Interviewer: The target is an ORC1/DEAH AAA+ ATPase domain-containing protein from Planctomycetota, and the binder is a small four-helix protein.
Target sequence: MPLRHWNLSHAPFSGSLEPSAFFMAPPQDEALARLEWLDQEHQRLGIVVAPSGFGKSHLCSKLVRKLSGMGAEVAMVSLRGVGEGDWIELLLDRLPLDAESREEPLRPWQKLENRLRENMLMDRTTALLFDDLDCAPPDALAGIERLVASAEPRFGRTLVVATTSRERLASLPRSLLERAALRIELAAWSYQDVADYLTWATTRLGGSPNIFSESATETLARLSDGIPRLVLQIAQMALVAAAGDRLKSIDAATIERSWRELVPDYTTTGRSRCHSDENQKRVTDAPKTRLESLHEGAPRMRVVRRLWA
Starting binder: MDNLERFLNRQVERLIEYYEEGAPDQRIFNLLENLGDFPQSVKRQFVEIARRRMTPEQFRALMEIISS

Predicted complex (target, then binder):
Amino acid sequence: MPLRHWNLSHAPFSGSLEPSAFFMAPPQDEALARLEWLDQEHQRLGIVVAPSGFGKSHLCSKLVRKLSGMGAEVAMVSLRGVGEGDWIELLLDRLPLDAESREEPLRPWQKLENRLRENMLMDRTTALLFDDLDCAPPDALAGIERLVASAEPRFGRTLVVATTSRERLASLPRSLLERAALRIELAAWSYQDVADYLTWATTRLGGSPNIFSESATETLARLSDGIPRLVLQIAQMALVAAAGDRLKSIDAATIERSWRELVPDYTTTGRSRCHSDENQKRVTDAPKTRLESLHEGAPRMRVVRRLWA
Amino acid sequence: MDNLERFLNRQVERLIEYYEEGAPDQRIFNLLENLGDFPQSVKRQFVEIARRRMTPEQFRALMEIISS
């Protein structure tokens, strides 16, 4: 068993969306902080741009936890495979509406607007996270544009965060993109990010920090091109393969074999037309300096102190 | 220097950068939460590295956050 061989309490490279299971490398950490800034500044729209496998969904899962901990009401919906008319019902199902509100004979849009108004009056953010915006059907895209563009007071505490692939960014309405307070591009992991991820993932679960040799880490970073999902997939295969061979550590040869055995599990289908594997340059130009003045530290400090006690 | 020591040194370096840049406390909290699952021995090693490499003012600020 690979866990026993490596002295691991749990599988380190599971791909779980649980927020605690995702390593916050510098690109993801910076993006999260900027997304939290949107809430603090009562901004309407933030857009996260990255190719497939860069951790957009994991970032969103972390953001849900962080915003909820700060008192926001958060609903997250994936737009992949969602038909016309369905997006708003999915969104409403994820909002904490009581039974009376759910049973009202109102159209879904009116129910949403009522909740947004209620939260605004309570000085509470409603954060609506739309994963895979580039897969949105036309009615969802129109509804999201309305949420972002409206100057009506009931939207004054509405935050929209959307993710999209870099390849399909240009297919989104320019009017929507121009309204984003932040456009955040996720960078690939550097060699050092990959090395830190491997150490973090294994050591926190009881494993030796030297499970991956330096040459294995160099090879993994090179073959993955710093794509987090590929790093995870190759590392997982290498753990299993090296344990089967009873190796004391994972070497470059094991990494190369694992990479070569990796069959693309990504299938091109109708849903896949919403995203493609174009590798484009990563650029971030959002200012960092405004984040300092907006800190509300007391609840977060207690969480940190509890973890560090 | 093993991989854990290298990793911890890099986390301290990021923390120093945050304090020098005047980064929001959120960046500091995110980093510290990311380290939260580590055994106490590893957390103590992190603190020892921080004491050695951070300025006294920065280290004092850090200890205000992580001390009970």
């Amino acid at each position: 068993m690979p866990l026993r061989h490596w002295n691991l309490s749990h599988a380190p490279f599971s791909g779980s969306l649980e927020p605690s299971a995702f390593f916050m490398a510098p690109p993801q950490d910076e993006a999260l902080a900027r997304l939290e800034w949107l809430d603090q500044e009562h901004q309407r729209l933030g857009i996260v741009v990255a190719p497939s496998g860069f951790g957009k969904s994991h970032l969103c899962s972390k953001l849900v936890r962080k915003l909820s901990g700060m008192g926001a009401e958060v609903a997250m919906v994936s737009l992949r495979g969602v038909g016309e008319g369905d997006w708003i019902e999915l969104l409403l199902d994820r909002l904490p509406l009581d039974a009376e509100s759910r049973e009202e004979p109102l159209r879904p849009w009116q129910k949403l607007e009522n909740r947004l108004r209620e939260n605004m009056l309570m000085d509470r953010t409603t954060a609506l996270l739309f994963d895979d915006l580039d897969c949105a059907p036309p009615d969802a895209l129109a509804g999201i544009e309305r949420l972002v563009a409206s100057a009506e007071p009931r939207f004054g505490r509405t935050l929209v965060v959307a993710t999209t692939s870099r390849e399909r960014l240009a297919s989104l309405p320019r009017s929507l993109l121009e309204r984003a307070a932040l456009r955040i591009e996720l960078a690939a992991w550097s060699y050092q990010d990959v090395a830190d991820y491997l150490t973090w993932a294994t050591t926190r679960l009881g494993g030796s920090p030297n499970i991956f040799s330096e040459s294995a880490t160099e090879t993994l970073a090179r073959l993955s091109d710093g794509i987090p999902r590929l790093v995870l997939q190759i590392a997982q295969m290498a753990l299993v393969a090296a344990a089967g061979d009873r190796l004391k550590s994972i070497d470059a040869a094991t990494i190369e074999r694992s990479w070569r055995e990796l069959v693309p599990d990504y299938t091109t289908t109708g849903r896949s037309r919403c995203h493609s594997d174009e590798n484009q340059k990563r650029v971030t130009d959002a200012p960092k300096t405004r984040l300092e003045s907006l800190h509300e530290g007391a609840p977060r400090m207690r969480v940190v102190r509890r973890l560090w006690a | 220097m093993d991989n854990l020591e290298r990793f911890l040194n890099r986390q301290v370096e990021r923390l120093i950068e945050y304090y020098e840049e005047g980064a929001p406390d959120q960046r500091i909290f995110n980093l510290l939460e990311n380290l939260g699952d580590f055994p106490q021995s590893v957390k103590r090693q992190f603190v020892e590295i921080a004491r050695r490499r951070m300025t006294p003012e920065q280290f004092r600020a850090l200890m205000e956050i992580i001390s009970s």
How does the starting design sit?

Designer: Helices 1 and 2 carry much of the contact. On helix 1, the binder's F7 rests against the target's F23, D196, T199 and W200, R10 pairs with D196, and N3 reaches P209. On helix 2, R27 pairs with D29, and E33 pairs with K66 and R300. In the loop that follows, F38 covers W200, T203 and R204. The target's W308 is a broad aromatic surface, met by L32, L35, K43, F46 and I66. All of this is computed: models predict both the structures and the binding outcomes, and nothing here has been measured.

Interviewer: Take the first variant, L35->K with F38->Y. What do the old residues do?

Designer: L35, on helix 2, lies against the target's W308. F38, in the loop, covers W200, T203 and R204. With both swaps, predicted affinity decreases, so the baseline stays. Y38 keeps its neighbours and even gains a hydrogen bond to T203, while K35 still touches W308. One plausible reason is that a charged lysine suits an aromatic, greasy surface less well than leucine, but the pair can't be separated.

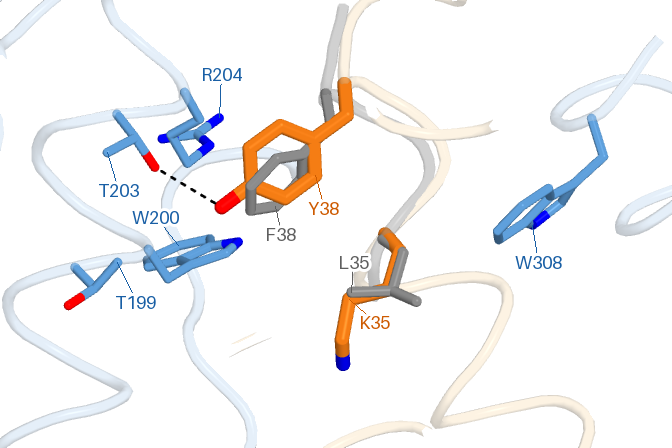
The swaps L35->K and F38->Y, old side chains gray and new ones orange, beside the target's T199, W200, T203, R204 and W308 in blue. Dashes in these pictures mark polar contacts in a single prediction; the description keeps to bonds found in a majority of the models.

Interviewer: Next, N3->L on helix 1 and A23->S in the loop before helix 2.

Designer: The side chain of N3 hydrogen-bonds to the backbone of the target's P209, and A23 only grazes E292. This variant is less likely to bind, by the model, and is not kept. L3 makes just loose contact around P209 and F212, and S23 does little near T289. Leucine can't replace asparagine's hydrogen bond, which may be part of the loss.

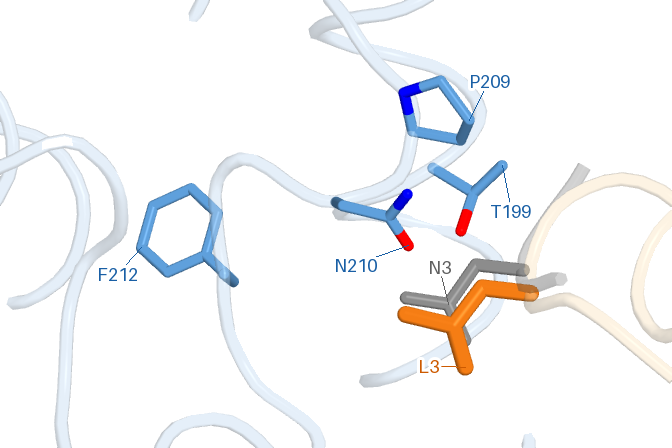
The swap N3->L near the target's T199, P209, N210 and F212.

Interviewer: Now N34->M, late in helix 2, together with F38->L in the loop.

Designer: N34 touches the target's M24, and its backbone hydrogen-bonds to W200. F38 still covers W200, T203 and R204. Here predicted affinity increases by a large margin, and both swaps join the baseline. M34 now reaches F23, M24 and W200, while L38 holds the same three neighbours as the phenylalanine did. The likely gain is a greasy side chain among greasy neighbours at 34, though nothing isolates it from the change at 38.

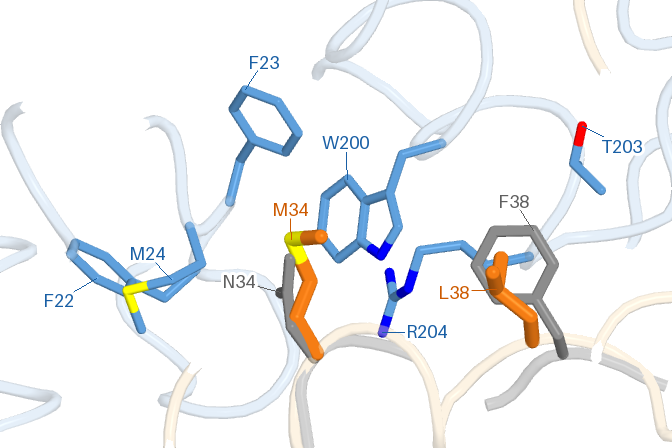
The swaps N34->M and F38->L among the target's F22, F23, M24, W200, T203 and R204.

Interviewer: On that new baseline, R27->D and L35->Q, both on helix 2.

Designer: R27 has its salt bridge with the target's D29 and lies over E30 and A33; L35 rests on W308. The variant falls far behind the baseline in predicted binding and is dropped. D27 pairs with K66 but sits near E36, which is also negative, and the bridge to D29 is gone. Q35 still touches W308. Reversing the charge beside an acidic patch is the likelier problem, though the glutamine may contribute.

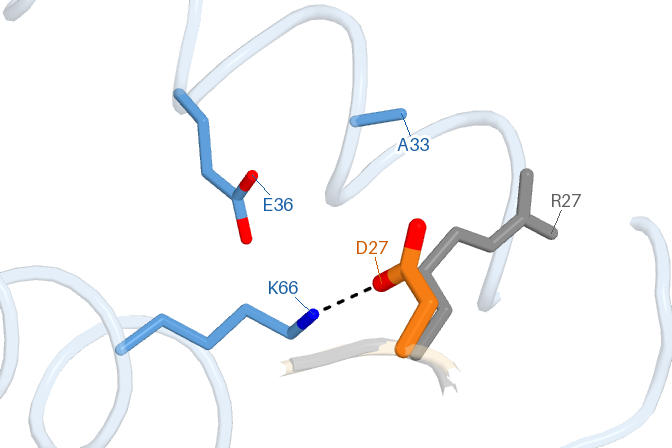
The swap R27->D near the target's A33, E36 and K66, with the old binder laid onto the new pose.

Interviewer: What about Q11->M on helix 1 and I66->V on helix 4?

Designer: Q11 hydrogen-bonds to the target's D196, and I66 lies against W308. The prediction hardly moves, so the baseline is unchanged. M11 still touches D196 without the hydrogen bond, and V66 stays on W308. Valine is simply a smaller greasy side chain, which probably explains why that spot tolerates it.

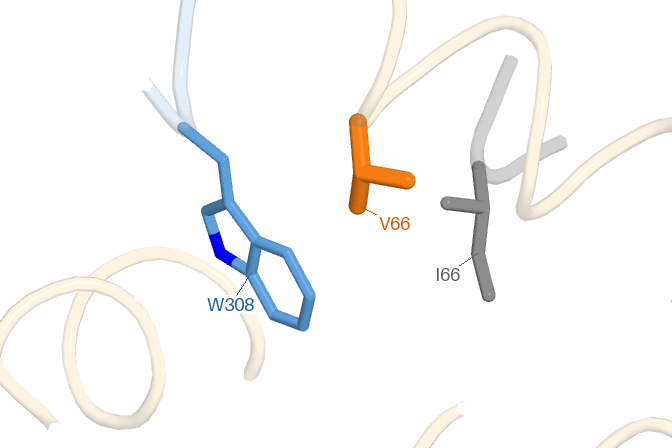
The swap I66->V against the target's W308.

Interviewer: Then three at once: F7->R on helix 1, N30->W on helix 2 and I66->Y on helix 4.

Designer: F7 sits against the target's D196, T199 and W200, N30 hydrogen-bonds to K66, and I66 covers W308. The variant is far less likely to bind, by the model, and the baseline stands. The model can't settle on a bound arrangement, so there are no new contacts to interpret. Losing the aromatic ring at 7 could matter, but any of the three might be responsible.

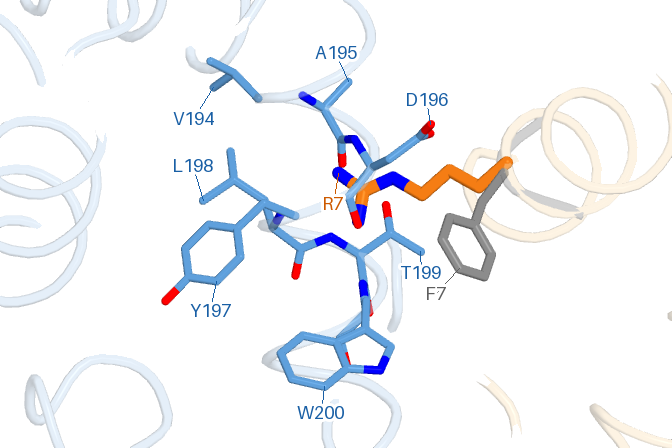
The swap F7->R, laid onto the earlier design's pose, near the target's V194, A195, D196, Y197, L198, T199 and W200.

Interviewer: L35->F on helix 2 comes next, with V42->I on helix 3.

Designer: L35 is on the target's W308, and V42 has only a glancing contact with T203. Predicted affinity is essentially level, and neither swap is carried forward. F35 stays on W308, and I42 settles against T203 just as the neighbouring P39 lets go of it. Phenylalanine is as greasy as leucine, so position 35 seems to accept either.

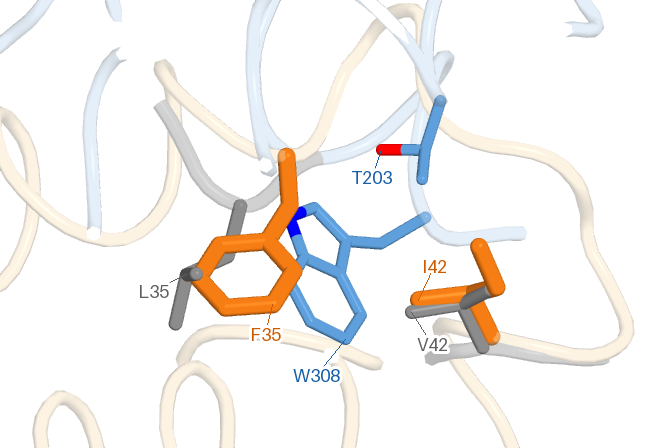
The swaps L35->F and V42->I near the target's T203 and W308.

Interviewer: Another trio: Q26->S and F29->E on helix 2, and D37->P in the loop after it.

Designer: Q26 leans on the target's E36, F29 just grazes L307, and D37 is loosely near S20, W200 and R204. This one is more likely to bind, by the model, and all three swaps enter the baseline. S26 hydrogen-bonds to E36, and E29 forms a salt bridge with R300 while touching M301 and V304. P37 adds little contact. The opposite charge facing R300 is a sensible source of the gain, but the trio is never split.

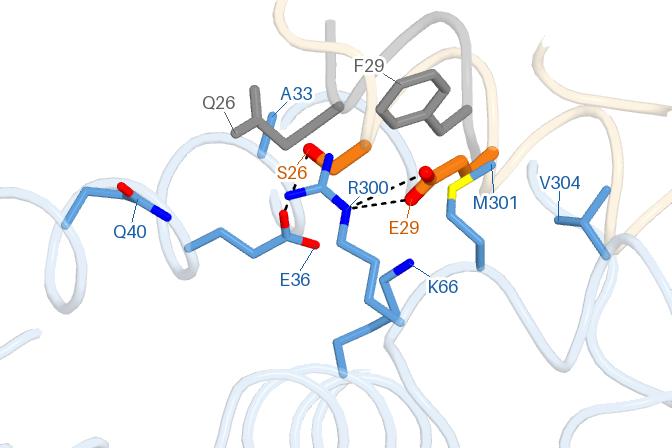
The swaps Q26->S and F29->E near the target's A33, E36, Q40, K66, R300, M301 and V304.

Interviewer: R14->L on helix 1, E29->D on helix 2 and V47->M on helix 3?

Designer: R14 hydrogen-bonds to the backbone of the target's M24 and lies over P26. E29 has the contacts just described, and V47 is only near W308. Predicted affinity decreases, and the baseline holds. L14 keeps P26 but loses the hydrogen bond. D29 keeps R300 but not M301 or V304, as might be expected of a shorter acid. M47 does gain W308, evidently without making up the difference.

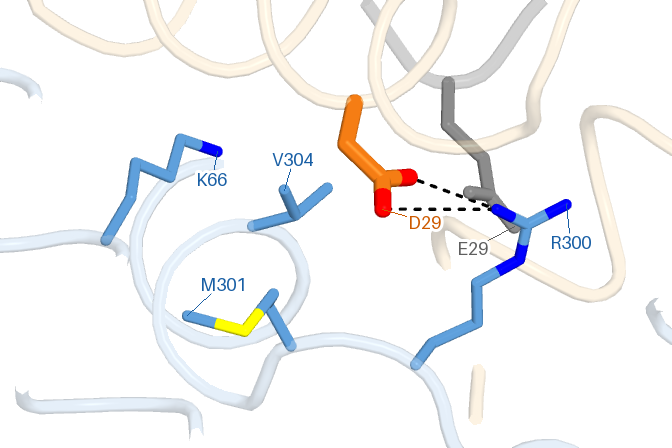
The swap E29->D near the target's K66, R300, M301 and V304.

Interviewer: Staying on helix 2, S26->V and N30->E.

Designer: S26 hydrogen-bonds to the target's E36, while N30 hydrogen-bonds to K66 and touches M24. The model ranks this pair below the baseline, so neither swap is kept. V26 can't form the hydrogen bond. E30 gains salt bridges with K62 and K66 but also sits near E36, so repulsion between the two acids may offset that attraction.

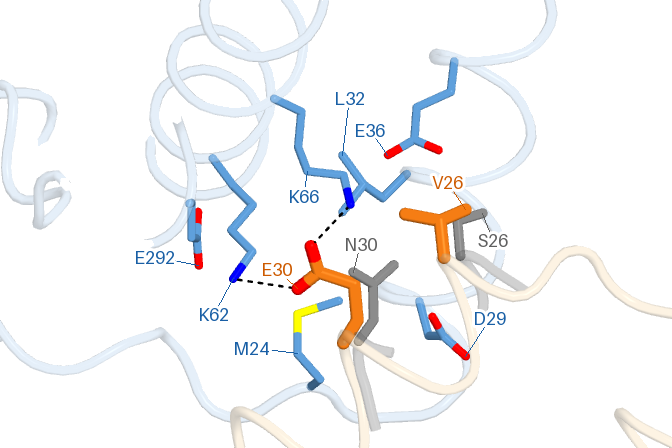
The swaps S26->V and N30->E among the target's M24, D29, L32, E36, K62, K66 and E292.

Interviewer: P24->S and D25->R, where the loop runs into helix 2?

Designer: Neither old residue has a lasting contact with the target. Even so, predicted affinity increases, and both swaps join the baseline. S24 and R25 don't settle on the target either. Elsewhere, R14 pairs with D29 and S26 adds a hydrogen bond to K66, while E29 gives up its bridge to R300. The contacts don't really explain this gain.

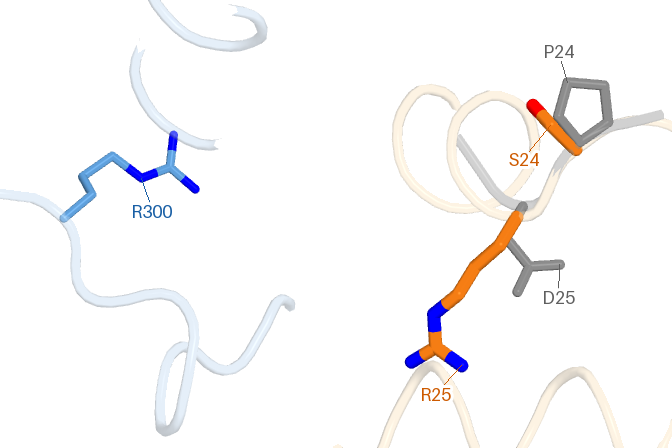
The swaps P24->S and D25->R, with the target's R300.

Interviewer: And L38->K in the loop, with F46->E on helix 3?

Designer: L38 covers the target's T203 and R204, and F46 lies on W308. The predicted loss is large, and the baseline is untouched. K38 keeps only R204, E46 has no lasting contact, and the whole pose shifts, with L35 also coming off W308. Both swaps put charge where greasy side chains had been, and K38 faces an arginine of the same sign. Either could do the damage.

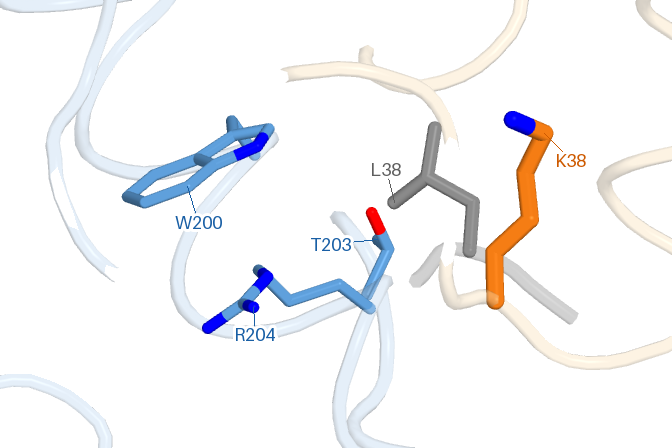
The swap L38->K near the target's W200, T203 and R204.

Interviewer: Back to helix 1, with F7->N and Q11->H.

Designer: F7 touches the target's D196, T199 and W200, and Q11 hydrogen-bonds to D196. This variant too is much less likely to bind, by the model, and is set aside. Again no bound pose can be trusted, so the new side chains tell us nothing directly. Asparagine is small and polar, a poor substitute for an aromatic ring beside W200, though the histidine isn't cleared.

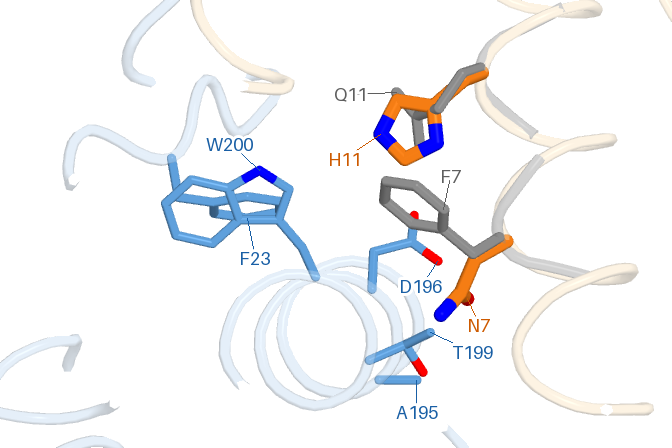
The swaps F7->N and Q11->H, laid onto the earlier design's pose, near the target's F23, A195, D196, T199 and W200.

Interviewer: R27->F on helix 2 and P37->G in the loop?

Designer: R27 has salt bridges with the target's D29 and E30 and lies over A33; P37 rests on S20. Predicted affinity decreases, and the baseline remains. F27 still touches D29, E30 and A33, but it has no charge to offer the two acids, which is the likely cost. G37 has no side chain and loses S20, so it may add to the loss.

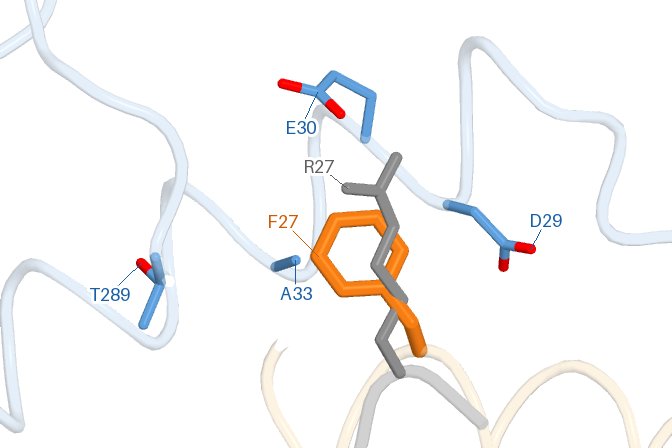
The swap R27->F near the target's D29, E30, A33 and T289.

Interviewer: So which design comes out on top?

Designer: The baseline that took in P24->S and D25->R. It differs from the start by seven swaps: P24->S, D25->R, Q26->S, F29->E, N34->M, D37->P and F38->L. Its predicted affinity is far better than the starting design's, and the model is confident of its interface.
Final design: MDNLERFLNRQVERLIEYYEEGASRSRIENLLEMLGPLPQSVKRQFVEIARRRMTPEQFRALMEIISS

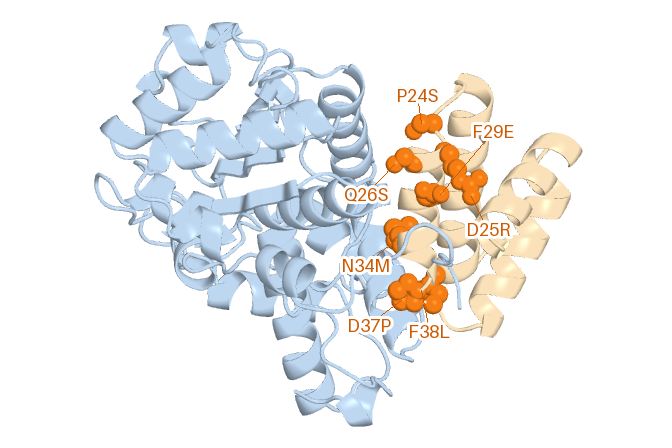
The whole final complex, target pale blue and binder pale orange, with the side chains that differ from the start as orange spheres.

Interviewer: What does this target want from a binder?

Designer: The predictions favor matching each patch in kind. Near the target's W200 and T203, they favor an aromatic ring at 7, methionine at 34 and leucine at 38; both variants that lose F7 fare very badly, always with other swaps alongside. Against W308, greasy side chains suit 35, 46 and 66: phenylalanine at 35 and valine at 66 cost nothing noticeable, while lysine or glutamine at 35 and glutamate at 46 appear only in losing variants.

By the acids D29 and E30, keep a positive charge at 27, since aspartate and phenylalanine both come with losses. Keep polar groups at 3, 26 and 30, where they hydrogen-bond. At 29, glutamate looks better than phenylalanine or the shorter aspartate. Avoid placing acids near E36, or charge where the surface is greasy. Because every variant combines swaps, these remain leanings rather than proofs, and the gain at 24 and 25 is still unexplained.